# Shaping a nanobody against a copper chaperone

The surface this nanobody covers on its target, a copper chaperone, has two parts: a helical face rich in glutamates, and a neighbouring strand with backbone available for hydrogen bonding. In the starting design, CDR1 and CDR2 lie against the helical face while CDR3 pairs with the strand.

Target: MPTITTLGVPGMTCSHCVSSVTEELEHVEGVERISVELRNGGVSEVTILSHEPLDEAALRAAVTEAGYETETVDVDAEGLATQSKEQHQQREEFYRDGEA

Starting nanobody: EVQLVESGGGVVQPGGSLRLSCAASGFTISDHAMYWYRQAAGIERELIASITSKGRPYYVKSVKGRFTISRDNSENTMYLQMNSLRAEDTGLYYCAKREGPGYYGDIVIVTLEFYWGQGTLVTVSS

Folding the sequences together gives this model.
């Protein structure tokens, strides 16, 4: 189930600002897709799709490296967090923990 | 049309140096982030270095301190200076540029798709 993380990032005014933020965010492990609703003069919304929940500290650090601040973080991972079920109790989803 | 052409690969002994070039055409290199990936036999391509549109470099831990990414905007060319080369650095080196973002009014969509060069081979062996 996908995780959707939405960051509120004030101060982005143009496509270069968007690029700066997304170029840093893409280095965070697990990021699959990034979209940005640019709100010139306000708080832009950065939406990040991932297969697993992302490290919030890494996301905030990436935005800071781009020269911006993260005002809000909203994580919709409810589907992933609630999947503790018997019908899949032998799922090999114990992570491939021997894999590097 | 976007084209990326890598060059500068070759055979070098451990501890040696090589400088790779990525000549870009069809876009202005300074307006975009640029990436170096490498692919060893039997392994998926891995990001090793990138440079943001603002010129800030990023390196994975295995190459940090040994490799330096740079660009020459007047020649529309990106470089990777590789020092202190090791056997595990052997592989096919690609430069890459992300496909242009999609624009829908105020929405900018950043894809994970890349334009790739054809690669330049680096072999580190005695």
């Amino acid at each position: 189930m996908p995780t959707i993380t939405t960051l509120g990032v004030p101060g982005m005014t143009c496509s270069h600002c968007v690029s700066s933020v997304t170029e840093e965010l893409e280095h965070v492990e697990g990021v699959e897709r990034i979209s940005v609703e640019l709100r010139n003069g306000g708080v832009s919304e950065v939406t990040i799709l991932s297969h697993e929940p992302l490290d919030e500290a890494a996301l905030r650090a990436a935005v800071t490296e781009a020269g911006y601040e993260t005002e809000t973080v909203d994580v919709d991972a409810e589907g992933l967090a609630t999947q503790s079920k018997e019908q899949h109790q032998q799922r090999e989803e114990f992570y491939r923990d021997g894999e590097a | 049309e976007v084209q990326l052409v890598e060059s500068g690969g070759g055979v070098v002994q451990p501890g040696g140096s090589l400088r790779l070039s990525c000549a870009a055409s069809g876009f202005t290199i300074s307006d975009h982030a640029m990436y170096w990936y490498r692919q060893a036999a039997g392994i998926e391509r891995e990001l090793i270095a990138s440079i943001t549109s603002k010129g800030r470099p990023y390196y994975v831990k295995s190459v940090k301190g040994r490799f330096t990414i740079s660009r020459d905007n007047s020649e529309n060319t990106m470089y990777l200076q590789m020092n202190s080369l090791r056997a595990e650095d052997t592989g096919l080196y690609y430069c890459a540029k992300r496909e242009g973002p999609g624009y829908y009014g105020d929405i900018v969509i950043v894809t994970l798709e890349f334009y790739w060069g054809q690669g330049t081979l680096v072999t580190v062996s005695s």

All structures and outcomes here are computed, and none has been checked by experiment. Residues are numbered sequentially along each chain, not by an antibody scheme. Every replacement is in the binder, and each design is built from and compared with the reference, the best design so far.

## 1. L112N

Q: What does L112N do in CDR3?

A: Predicted affinity is much higher, and this becomes the reference. Leucine rests against target E32, whereas asparagine hydrogen-bonds to its backbone, probably a better use of this polar site. Binder K54 also gains a bond to the backbone of target A66.

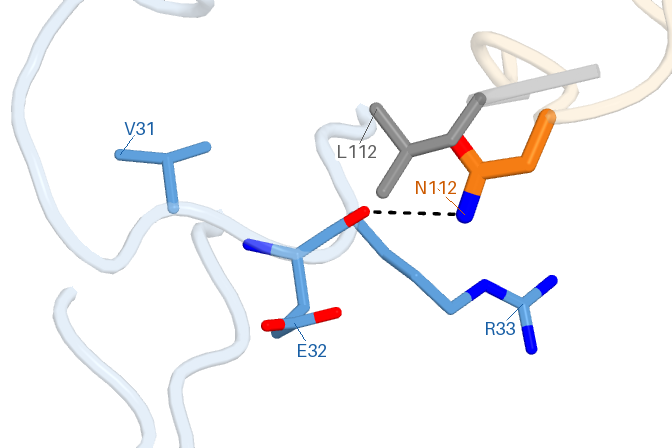
L112N beside target V31, E32 and R33, with the old side chain gray, the new one orange and target residues blue. Dashes in these pictures mark polar contacts in a single prediction; some don't hold up in repeat predictions, and the text doesn't count them.

## 2. T52N/V110I

Q: How does T52N/V110I, spanning CDR2 and CDR3, fare?

A: Computed binding drops sharply. In the reference, T52 touches target E23, while V110 sits against target T22 and I34 and pairs with the I34 backbone. The variant cannot be placed reliably, and the two effects cannot be separated.

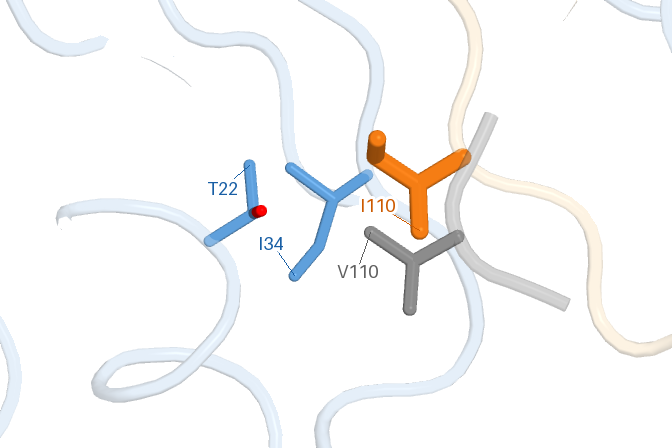
V110I with target T22 and I34.

## 3. R98N

Q: What if R98N puts a neutral amide in CDR3?

A: The design is expected to be a much weaker binder. Arginine forms a salt bridge with target E26, which asparagine hardly reaches. Binder Y35 also loses its packing on E26, and K54 its bond to target A66. Both charge and reach may matter.

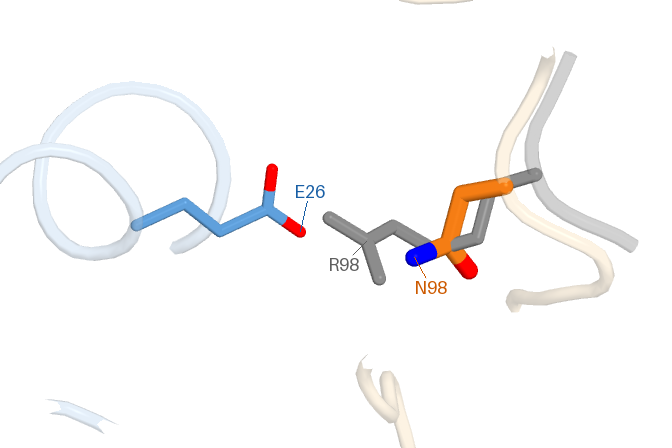
R98N with target E26.

## 4. Y58S

Q: What follows from Y58S in CDR2?

A: Predicted affinity is far lower. The reference tyrosine hydrogen-bonds to target E24 and lies against E24 and H27. Serine keeps a hydroxyl but is probably too short to do the same, though there is no dependable structure to show it.

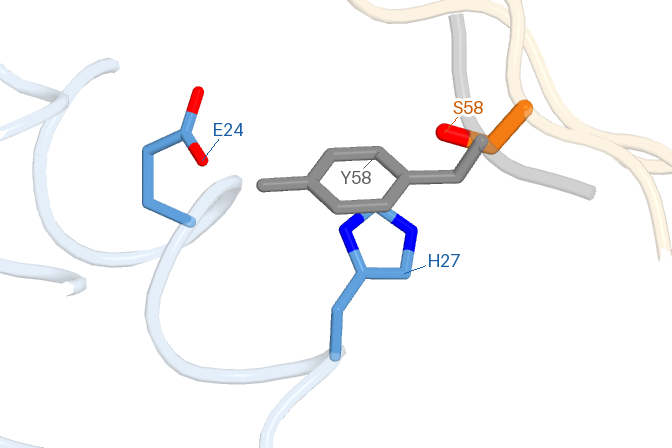
Y58S with target E24 and H27.

## 5. Y35A/N112R

Q: How about Y35A/N112R, in CDR1 and CDR3?

A: The pair is predicted to be very harmful. It removes the ring that touches and hydrogen-bonds to target E26, along with the amide that bonds to the backbone of target E32. The resulting pose is uncertain, and either loss could be responsible.

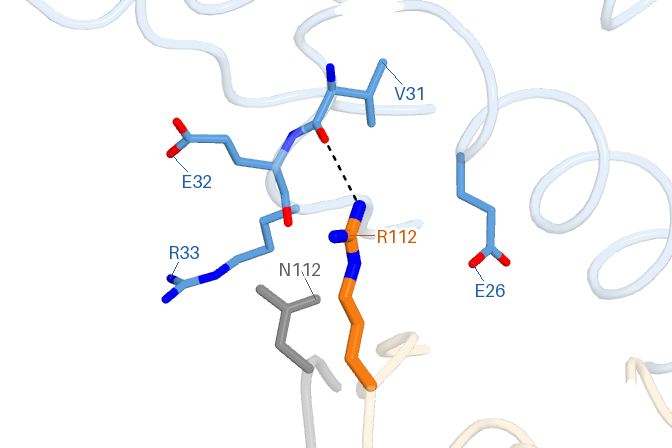
N112R with target E26, V31, E32 and R33.

## 6. R98Y

Q: What does an aromatic ring do in R98Y?

A: Computed binding goes down steeply, and no trustworthy pose emerges. Tyrosine, like asparagine, cannot form the salt bridge to target E26, which suggests that bulk is no substitute for positive charge here.

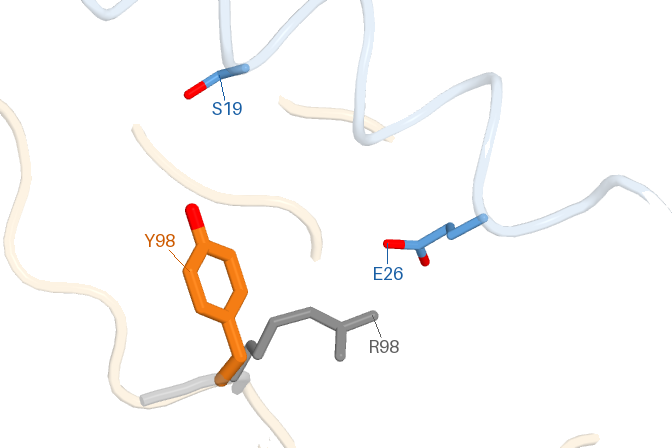
R98Y laid onto the earlier design's pose, with target S19 and E26.

## 7. K54S

Q: Where does K54S, in CDR2, take the design?

A: Predicted affinity is lower. Lysine reaches the backbone of target A66, while serine makes no lasting target contact and the binder shifts. The long side chain may act as a tether.

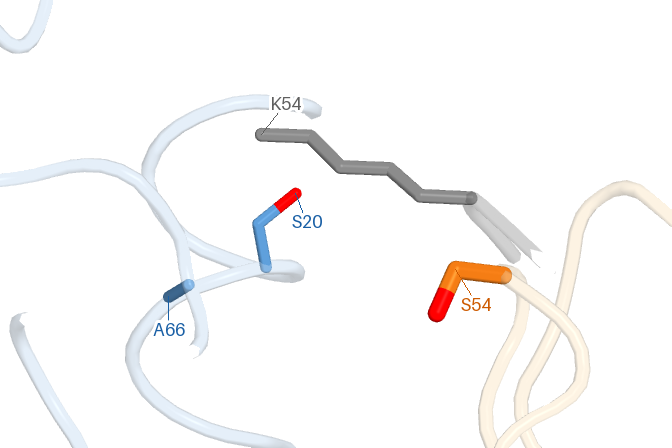
K54S with target S20 and A66.

## 8. T52N/I109T

Q: What comes of T52N/I109T?

A: A much weaker binder is expected, and the contacts do not explain why. Residue 52 still touches target E23, and residue 109 in CDR3 still only grazes target I34 and S35. T52N also appears in design 2, making it a suspect, but neither design isolates it.

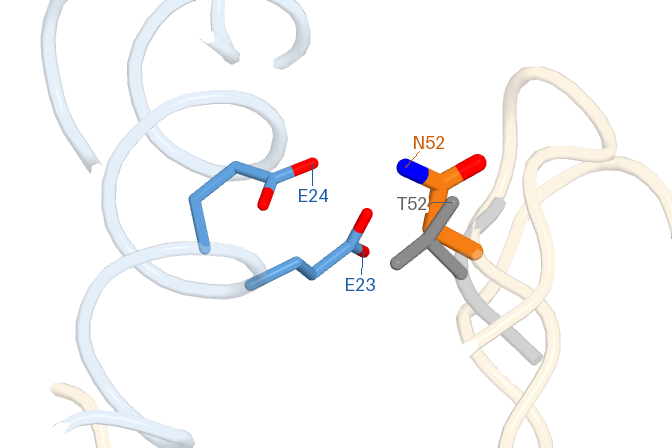
T52N with target E23 and E24.

## 9. D106N

Q: What happens when D106N removes a charge from CDR3?

A: Computed binding goes up, and the replacement joins the reference. Backbone pairing with target L38 persists, and the amide adds a hydrogen bond to that residue's backbone. Asparagine can donate where aspartate cannot, and shedding negative charge may suit this acidic target. Binder I107 also picks up contact with target F94.

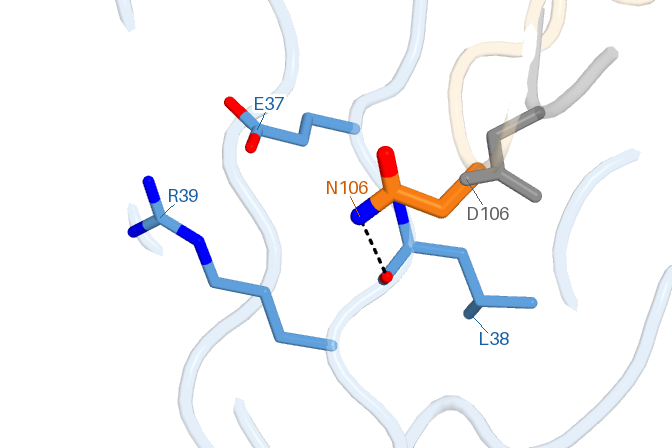
D106N with target E37, L38 and R39.

## 10. T52L

Q: How does the hydrophobic replacement T52L compare?

A: It is predicted to be harmless but no real gain, so the reference keeps threonine. Leucine touches target E24 as well as E23, and binder S50 settles against target H27. More contact need not mean higher predicted affinity.

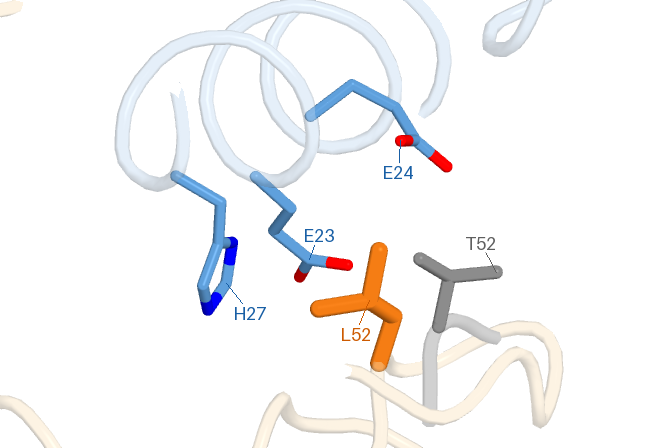
T52L with target E23, E24 and H27.

## 11. Y58H/T111K

Q: What is the effect of Y58H/T111K?

A: Predicted affinity is higher, and both replacements are carried forward. Histidine stays against target H27 and makes a hydrogen bond to target E24 that tyrosine lacks in the outgoing reference. In CDR3, T111 only brushes target E99, and lysine finds no steady partner, though its charge may complement the target's. Binder N112 regains its bond to target E32, while I107 leaves target F94. Neither replacement can take sole credit.

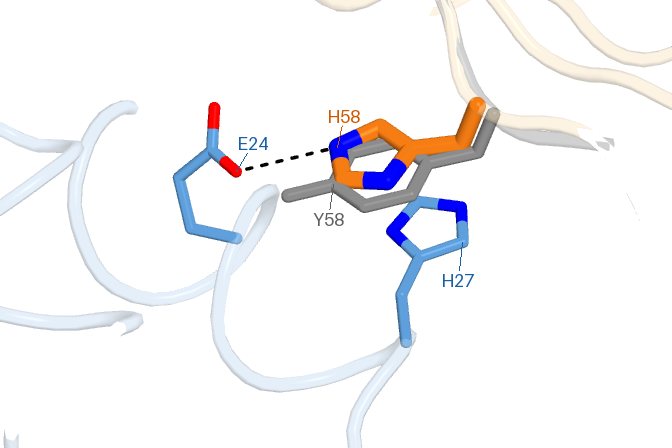
Y58H with target E24 and H27.

## 12. R56W

Q: What does R56W bring to CDR2?

A: Computed binding falls a long way. Arginine forms salt bridges with target E24 and E65. Tryptophan lies against both but cannot pair with their charges, which likely accounts for the loss.

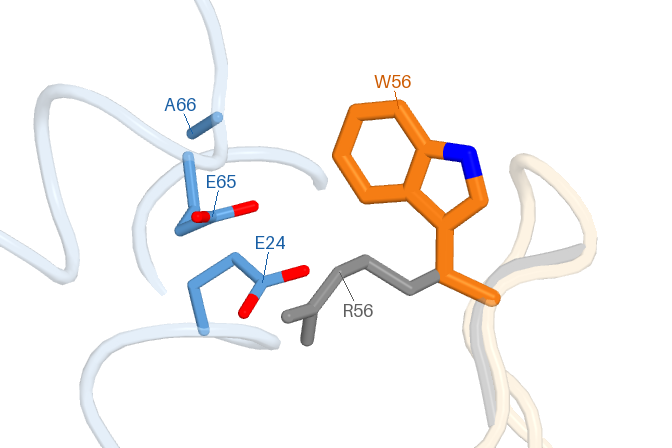
R56W with target E24, E65 and A66, the old binder laid onto the new pose.

## 13. T52L/H58Y

Q: What if T52L/H58Y combines leucine with the original tyrosine?

A: Predicted affinity is about the same, and the reference stands. Leucine again adds contact with target E24, and binder S50 with target H27. Tyrosine, like histidine, bonds to E24 and touches H27, so either ring seems to serve.

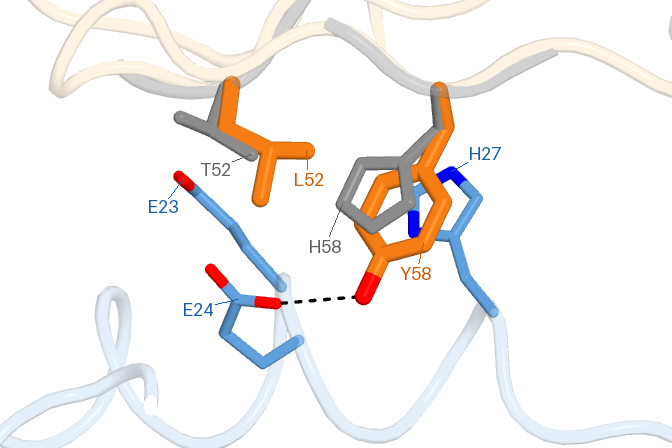
T52L/H58Y with target E23, E24 and H27, the old binder laid onto the new pose.

## 14. N112L

Q: How does the current reference respond to the reversal N112L?

A: This is predicted to be strongly harmful. Leucine rests on target R33 and gives up the hydrogen bond to the E32 backbone. Together with design 1, this points to the value of that bond.

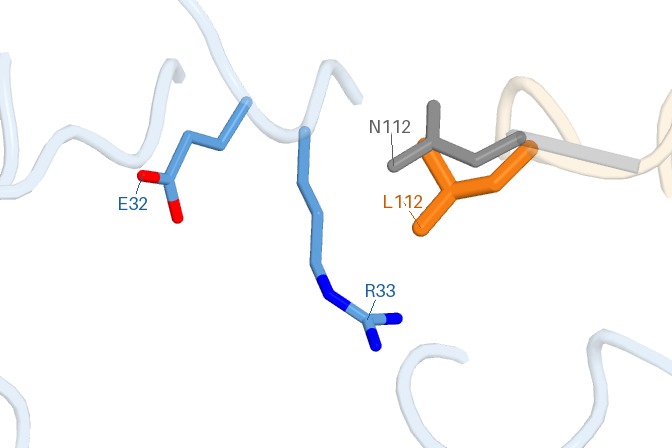
N112L with target E32 and R33, the old binder laid onto the new pose.

## 15. A33Y

Q: What does a larger side chain, A33Y, do in CDR1?

A: The result is expected to be a far weaker binder. Alanine fits against target E23, where a ring may have no room. Crowding remains an inference, since the variant has no reliable pose.

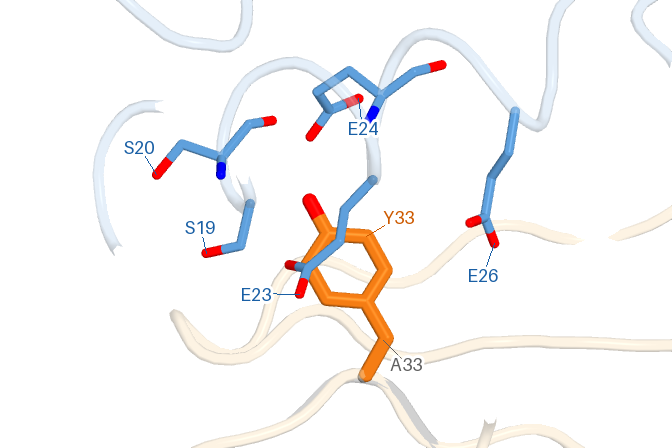
A33Y laid onto the earlier design's pose, with target S19, S20, E23, E24 and E26.

## 16. T52R

Q: What happens when T52R places a positive charge near the glutamates?

A: Computed binding goes down markedly. Arginine trades contact with target E23 for a salt bridge to E24 and a hydrogen bond to H27, and the pose shifts. Binder Y35 loses packing on target E26, while K54 and H58 lose their bonds to target A66 and E24. The new interactions apparently cost more than they bring.

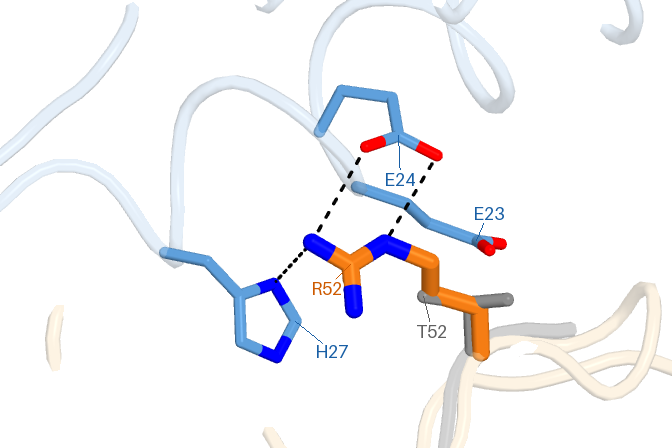
T52R with target E23, E24 and H27, the old binder laid onto the new pose.

## What this target wants

The best overall is design 11, carrying Y58H/D106N/T111K/L112N. Its predicted affinity is far higher than the starting nanobody's, and its interface is modelled with confidence.

Final nanobody: EVQLVESGGGVVQPGGSLRLSCAASGFTISDHAMYWYRQAAGIERELIASITSKGRPHYVKSVKGRFTISRDNSENTMYLQMNSLRAEDTGLYYCAKREGPGYYGNIVIVKNEFYWGQGTLVTVSS

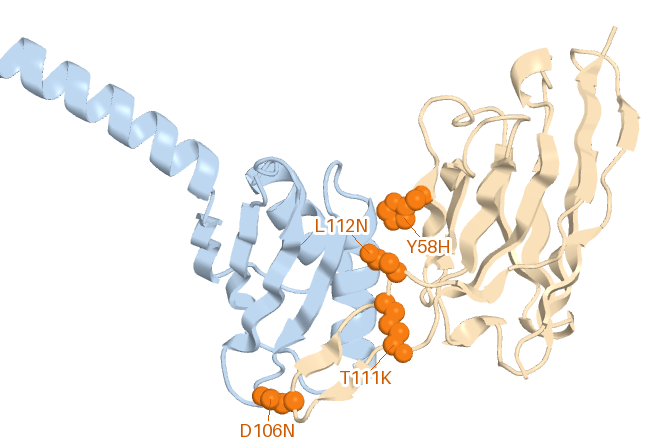
The final complex, with the target pale blue, the binder pale orange and side chains that differ from the start as orange spheres.

On the helical face, the predictions favor long, positive side chains at particular binder positions: R98 for target E26, R56 for E24 and E65, and K54 for the A66 backbone. They also favor histidine or tyrosine at 58 against target H27, a small residue at 33, and threonine or leucine at 52. Binder Y35 and S53 hydrogen-bond to target E26 and E23, though neither is tested alone.

Along the strand, binder residues 106, 108 and 110 pair with the backbones of target L38, V36 and I34. Here the predictions favor asparagine at both ends, 106 and 112, where its side chain can bond to the target backbone.

They argue against neutral replacements for R56 or R98, serine at 54 or 58, a bulky ring at 33 and leucine at 112. They also disfavor arginine at 52: even on an acidic surface, a new positive charge appears to need a position where it leaves its neighbours' contacts intact.